Biochemist: The target is a polymerase beta nucleotidyltransferase domain-containing protein from Methanosarcinales, possibly just one domain of it, and the binder is a 94-residue minibinder.

Target sequence: MDETPTTLDEIAGKIVNTIHPEKIIIFGSPAYSEPTEKSDIGILVIMETAKREIERIVVVNKLIREHRKKIDFNILVKTPAEVKHRLEICDPVISETISIGKVLARRKITHKTTKPLIT

Starting binder: SPREELIKALREVLRELRKKLRELRKKNGKKQVRIAFFIEDLIQNLEVMKERVKEPLDEDEKQVYSNEFKQVAKLVSKESAEELIKAFKEVIKE

Backbone model:
């Protein structure tokens, strides 16, 4: 049951306005289900940062905590270089996310992603 | 102390996860490769968490760490999972 657009738009907005990511991608991951409580939905945030990934996940969790009461997301936060490396070594999760995930936001000089690409 | 017990439990689950990763790397099935990448990321996160728990956690950190430990619990022995969860609960009571 995908996605009230309002909820996903609110989540994307909070993340974009606070940490200015390069891209936000939503994806389903039932094929390799992580041991999260009930999430079929993953969110990949791509951003430049010097933080370690678990620290980035805490930052994103803080921004969307209220929304996680209704939807439990599997959160991934990677740098562009980390994504590039994972594609180079054929990480199937990152490859699938980039290939068929839904882009909710994409950064330019200013916030310009008014219409995420859906296919 | 509760923090020392948590760090000890984290070391044990890290040892188990590293063993599991080595065994998965010997196999070339698509499912095994997916799990191996997941375990690699989990190990990296747990190493940071092990150092971080030497100091008190805030509420957002408690929530995220709890979620990570639930994932760990499904990949390691029941005994190690129980010790990890028990030790974590004692630390966050403070």

Where is the site?

Structural biologist: Mainly along the target's helix around Ile54 to Arg68, a neighbouring strand, and a patch around Pro92. The binder faces it with its second and third helices. All structures and outcomes here are computed, not measured.

Biochemist: Is phenylalanine in place of the binder's Gln63 beneficial, detrimental or neutral?

Structural biologist: Beneficial, by prediction. The glutamine, on the third helix, hydrogen-bonds to the target's Asn61, whereas the ring lies against its Arg68. Aromatic faces pair well with arginine, which may explain the gain. This mutant becomes the current lead.

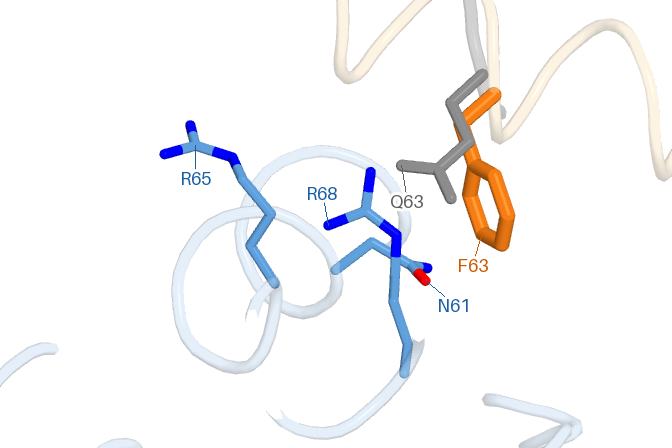
Phenylalanine in place of Gln63 near the target's Asn61, Arg65 and Arg68, with the old side chain gray, the new one orange and target residues blue. The close-ups each come from a single predicted structure, whose polar contacts are dashed; some don't hold up in repeat predictions, and the text doesn't count them.

Biochemist: Tryptophan in place of Phe38, with glutamate in place of Asp41: gain or loss?

Structural biologist: Seemingly a wash in the predictions. On the second helix, the larger ring trades the target's Thr36 for Tyr32 and Ser33. Glutamate also reaches Tyr32, keeping the salt bridges to the target's Lys78 and Arg86, but the binder's Asn45 loses a hydrogen bond. Neither edit stays.

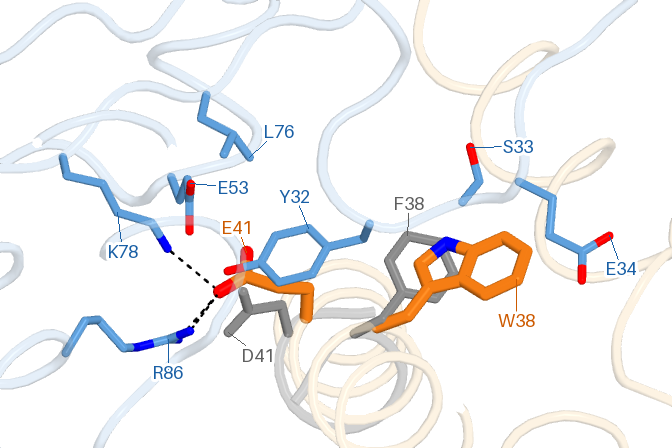
Tryptophan in place of Phe38 and glutamate in place of Asp41, with target residues including Tyr32, Ser33, Lys78 and Arg86.

Biochemist: Would glycine in place of Glu68 compromise the binder's hold?

Structural biologist: Unlikely; the predicted hold stays about the same. The glutamate rests on the target's Ile54 and glycine makes no lasting contact, so that packing seems dispensable. The current lead stands.

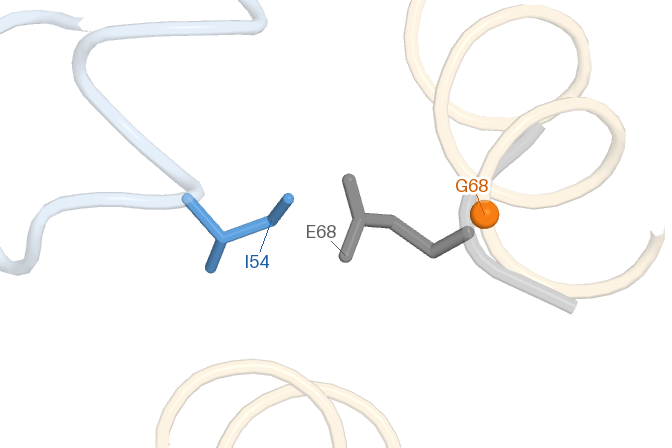
Glycine in place of Glu68, beside the target's Ile54.

Biochemist: What's the verdict on serine in place of Asp60?

Structural biologist: Unfavourable, with weaker predicted binding. This third-helix aspartate pairs with the target's Arg65 and Arg68. Serine instead hydrogen-bonds to the target's Asn61 and Val58 backbone, while the binder's Asp58 picks up the target's Lys62. That apparently cannot replace an acid between arginines, so Asp60 stays.

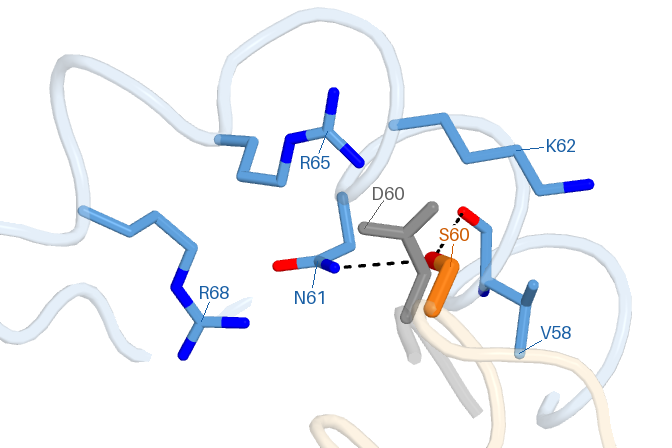
Serine in place of Asp60, among the target's Val58, Asn61, Lys62, Arg65 and Arg68.

Biochemist: Would lysine in place of both Val33 and Asn67 make the binder better?

Structural biologist: Probably yes, the predictions say. Val33 only grazes the target's Pro92, whereas Lys33 reaches its Cys90 and hydrogen-bonds to its Ile89 backbone. Asn67 has no steady partner, but Lys67 forms a salt bridge with the target's Asp72 and a hydrogen bond to its Phe73 backbone. Longer side chains seem to bring new polar partners within reach, though the credit can't be divided. Both join Phe63 in the current lead.

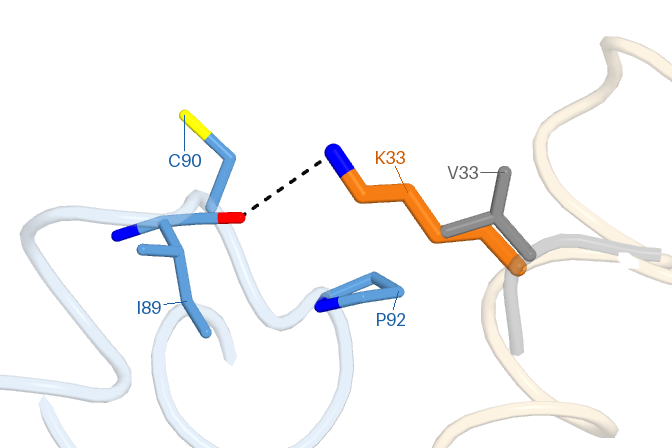
Lysine in place of Val33, near the target's Ile89, Cys90 and Pro92.

Biochemist: How would you label valine in place of Asn45 plus glutamate in place of Phe63?

Structural biologist: Strongly detrimental, as modelled. Valine still touches the target's Ile54 but cannot hydrogen-bond to its backbone as asparagine does. Glutamate gives up the ring's packing on the target's Arg68 for bonds to Asn61 and Arg65. Elsewhere, the binder's Asp41 ends up near the target's like-charged Asp91 instead of Glu53. Either edit could be responsible, and both are dropped.

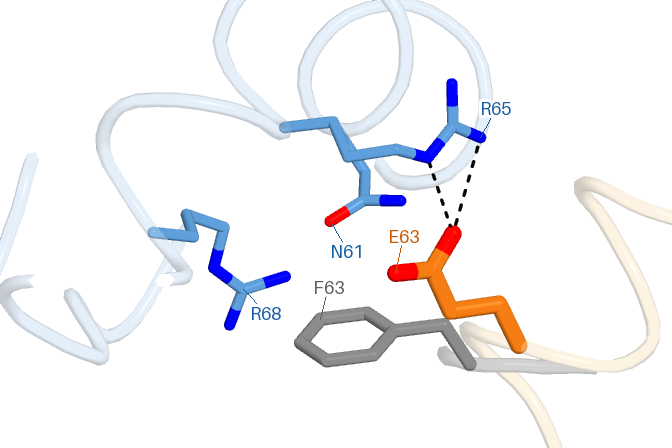
Glutamate in place of Phe63, facing the target's Asn61, Arg65 and Arg68.

Biochemist: Is alanine in place of Val48, with glutamine in place of Glu68, a gain or a loss?

Structural biologist: Seemingly neither, as computed. Alanine keeps the target's Arg52 but lets go of Ile54, while glutamine rests on Ile54 as glutamate does. Other binder residues still cover that isoleucine, perhaps cushioning the loss. The current lead is unchanged.

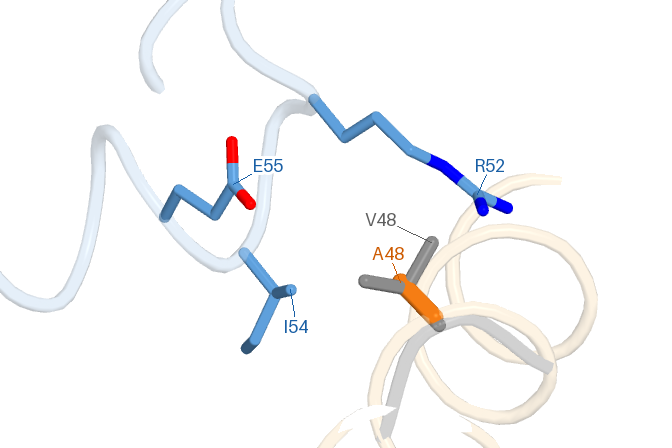
Alanine in place of Val48, near the target's Arg52, Ile54 and Glu55.

Biochemist: Would glycine in place of Asn28 and alanine in place of Ile92 loosen the hold?

Structural biologist: Unlikely; it is expected to stay much the same. Neither the loop position nor the fourth-helix one engages the target steadily, before or after. Neither edit is kept.

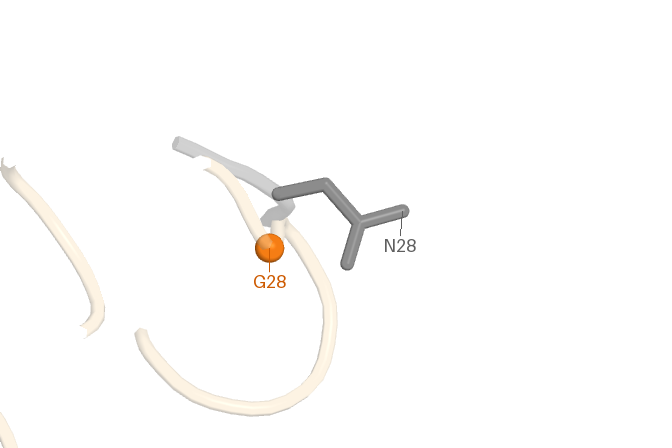
Glycine in place of Asn28, with no target residue close enough to draw.

Biochemist: And the verdict on glutamine in place of Phe38?

Structural biologist: Neutral, with predicted binding about unchanged. In the current lead the ring touches the target's Tyr32, and glutamine loses that contact, which suggests it contributes little. Phe38 remains.

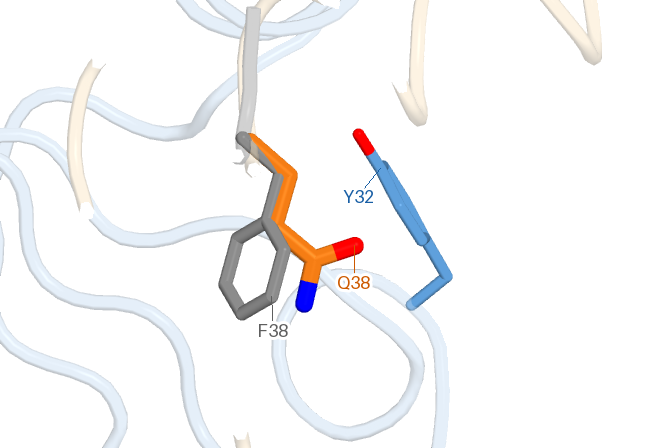
Glutamine in place of Phe38, near the target's Tyr32.

Biochemist: Would leucine in place of Lys30, with serine in place of Glu68, improve things?

Structural biologist: Probably not; the prediction looks unchanged. Leucine settles against the target's Pro92, which lysine only brushes, while serine nearly loses the target's Ile54. The hydrogen bond from the binder's Lys33 also disappears. These shifts may cancel or simply be minor, and neither edit carries forward.

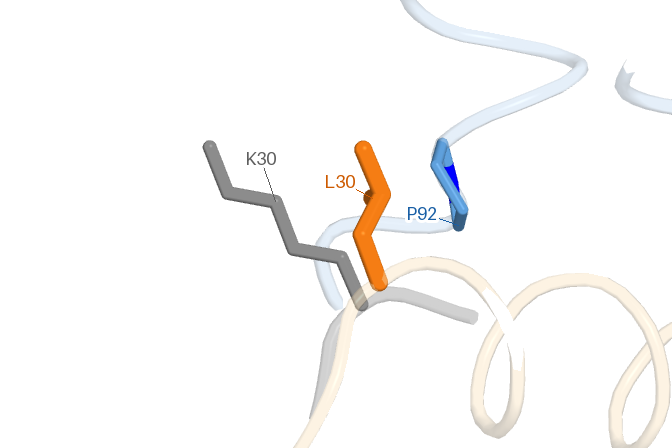
Leucine in place of Lys30, beside the target's Pro92.

Biochemist: Which label fits glycine in place of Asp60 with leucine in place of Tyr65?

Structural biologist: Detrimental, by a large predicted margin. Glycine forfeits the salt bridges to the target's Arg65 and Arg68, and leucine loses tyrosine's faint touch on its Ile54. The missing acid fits the serine result, and glycine may also weaken the helix, but the leucine could share the blame. Both are discarded.

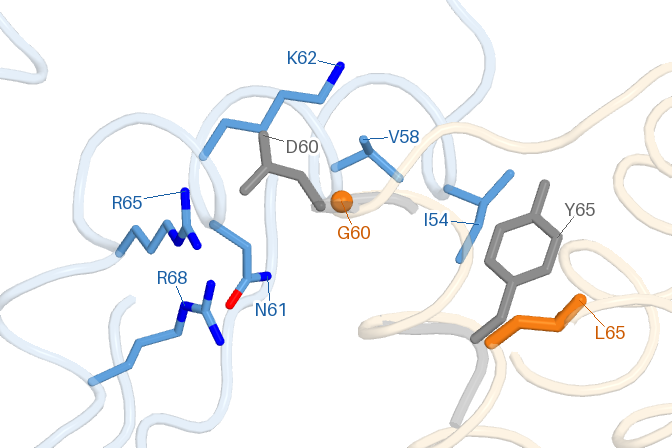
Glycine in place of Asp60 and leucine in place of Tyr65, with target residues including Ile54, Lys62, Arg65 and Arg68.

Biochemist: Glycine in place of Gln32: gain or loss?

Structural biologist: A computed wash. Neither residue at this second-helix position has a steady target partner, so the current lead stands.

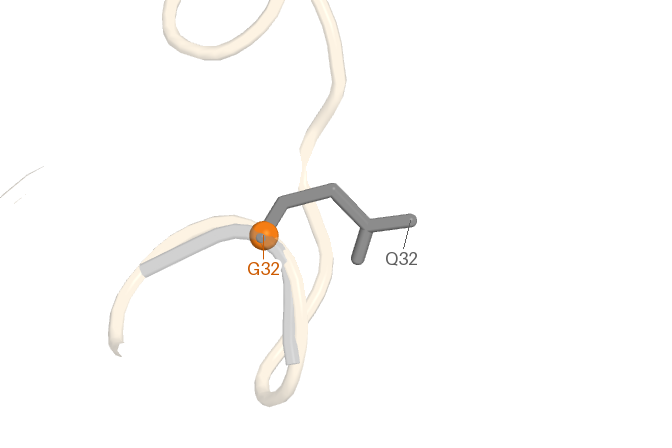
Glycine in place of Gln32, with no target residue near enough to show.

Biochemist: Would arginine in place of Asn45 and alanine in place of Gln71 compromise the hold?

Structural biologist: Unlikely; the modelled hold is similar. Arginine still touches the target's Ile54 but exchanges the backbone hydrogen bond for a salt bridge with its Glu53, possibly an even trade. The binder's Val64 slips off Ile54, and position 71 makes no steady contact either way. Neither edit is adopted.

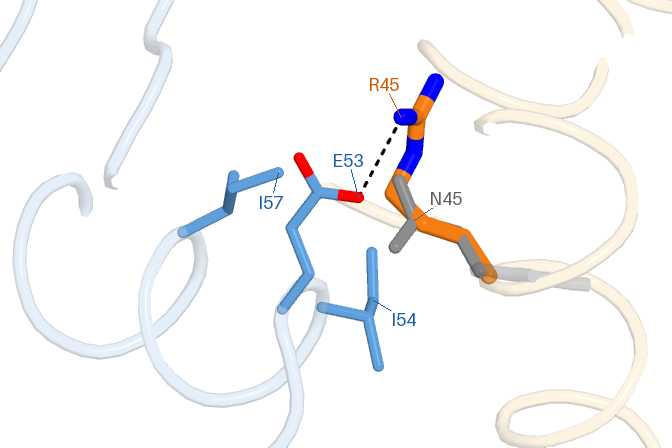
Arginine in place of Asn45, near the target's Glu53, Ile54 and Ile57.

Biochemist: What's the verdict on glutamate in place of Met49?

Structural biologist: Unfavourable; binding is predicted to weaken. Both side chains touch the target's Ile54, but a charge probably suits that greasy surface less well than methionine does. The binder's Val64 and Glu68 also lose Ile54, and its Phe37 loses the target's Arg86, although its Lys67 gains a hydrogen bond to the target's Asn74. Met49 stays.

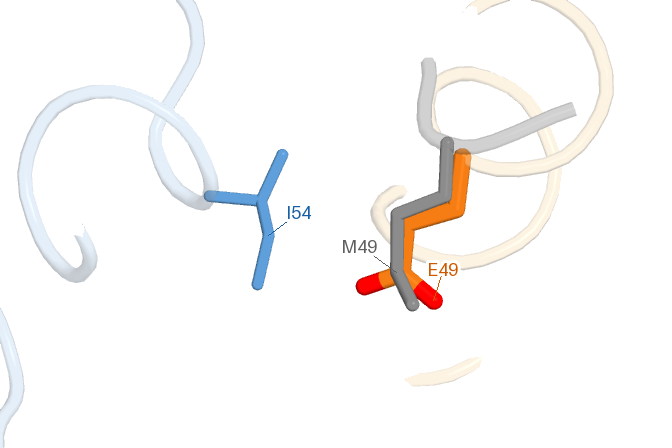
Glutamate in place of Met49, against the target's Ile54.

Biochemist: Would tryptophan in place of Phe63 and phenylalanine in place of Val64 make a better binder?

Structural biologist: Probably not; it looks far worse in the predictions. Tryptophan retains the ring's contacts with the target's Asn61 and Arg68. Valine nestles among the target's Ile54, Ile57, Val58 and Asn61, but phenylalanine keeps only the isoleucines. Excess bulk at that snug spot is a plausible cause, though neither edit is tested alone. Both are left behind.

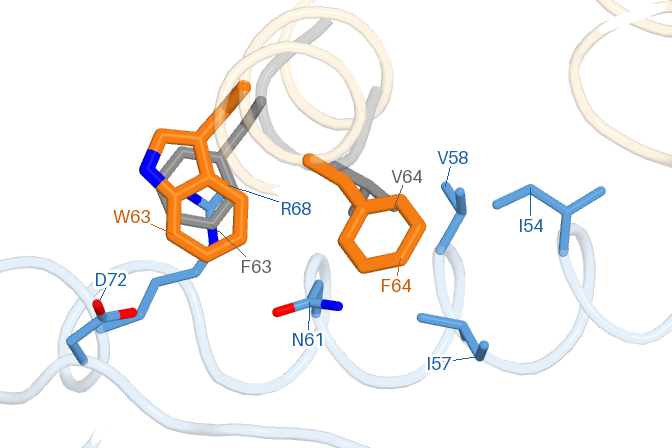
Tryptophan in place of Phe63 and phenylalanine in place of Val64, with target residues including Ile54, Ile57, Val58, Asn61 and Arg68.

Biochemist: What label goes on methionine in place of Lys33 with phenylalanine in place of Gln71?

Structural biologist: Neutral, as predicted. Methionine loses the hydrogen bond to the target's Ile89 but lies against its Cys90 and Pro92. Phenylalanine just brushes the target's Asn74, where glutamine has no steady contact. Packing may be able to substitute for that bond. The current lead stays.

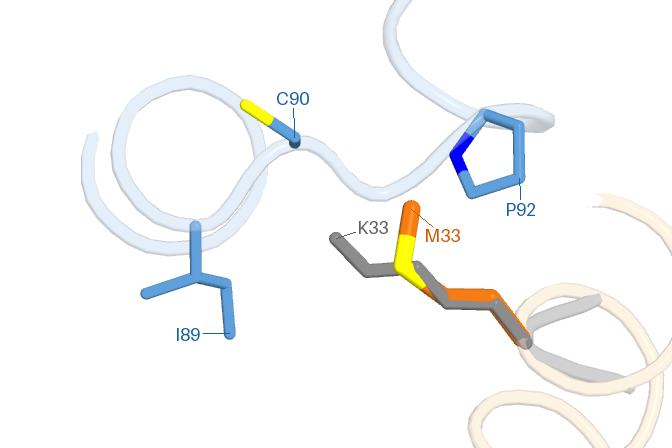
Methionine in place of Lys33, near the target's Ile89, Cys90 and Pro92.

Biochemist: Which design comes out best overall?

Structural biologist: The one carrying Lys33, Phe63 and Lys67. It is predicted to bind better than the start, with a confidently modelled interface.

Final binder: SPREELIKALREVLRELRKKLRELRKKNGKKQKRIAFFIEDLIQNLEVMKERVKEPLDEDEKFVYSKEFKQVAKLVSKESAEELIKAFKEVIKE

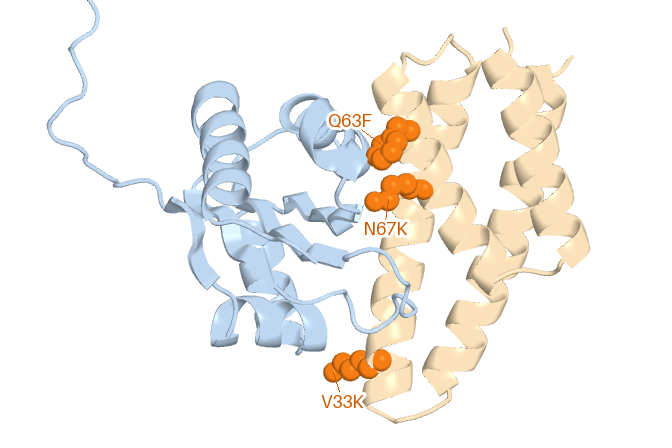
The whole final complex, with the target pale blue, the binder pale orange and side chains that differ from the start as orange spheres.

Biochemist: So what does this target want from a binder?

Structural biologist: The predictions most clearly favour an acid at binder position 60 and phenylalanine at 63, facing the target's arginine-bearing helix, and hydrophobic methionine at 49 against its Ile54. Evidence from paired edits supports a compact valine at 64, a hydrogen-bond donor at 45, lysine at 67 toward the target's Asp72, and a long side chain at 33.

The binder's Arg34 and Phe37 cover the target's Pro92 patch, though neither is varied, and an acid at 41 pairs with the target's Lys78 and Arg86. Binder positions 38 and 68 look tolerant, and edits away from the interface bring no predicted gain. Above all, the predictions favour avoiding loss of the charge at 60, an acid at 49 and, less certainly, extra bulk at 63 and 64.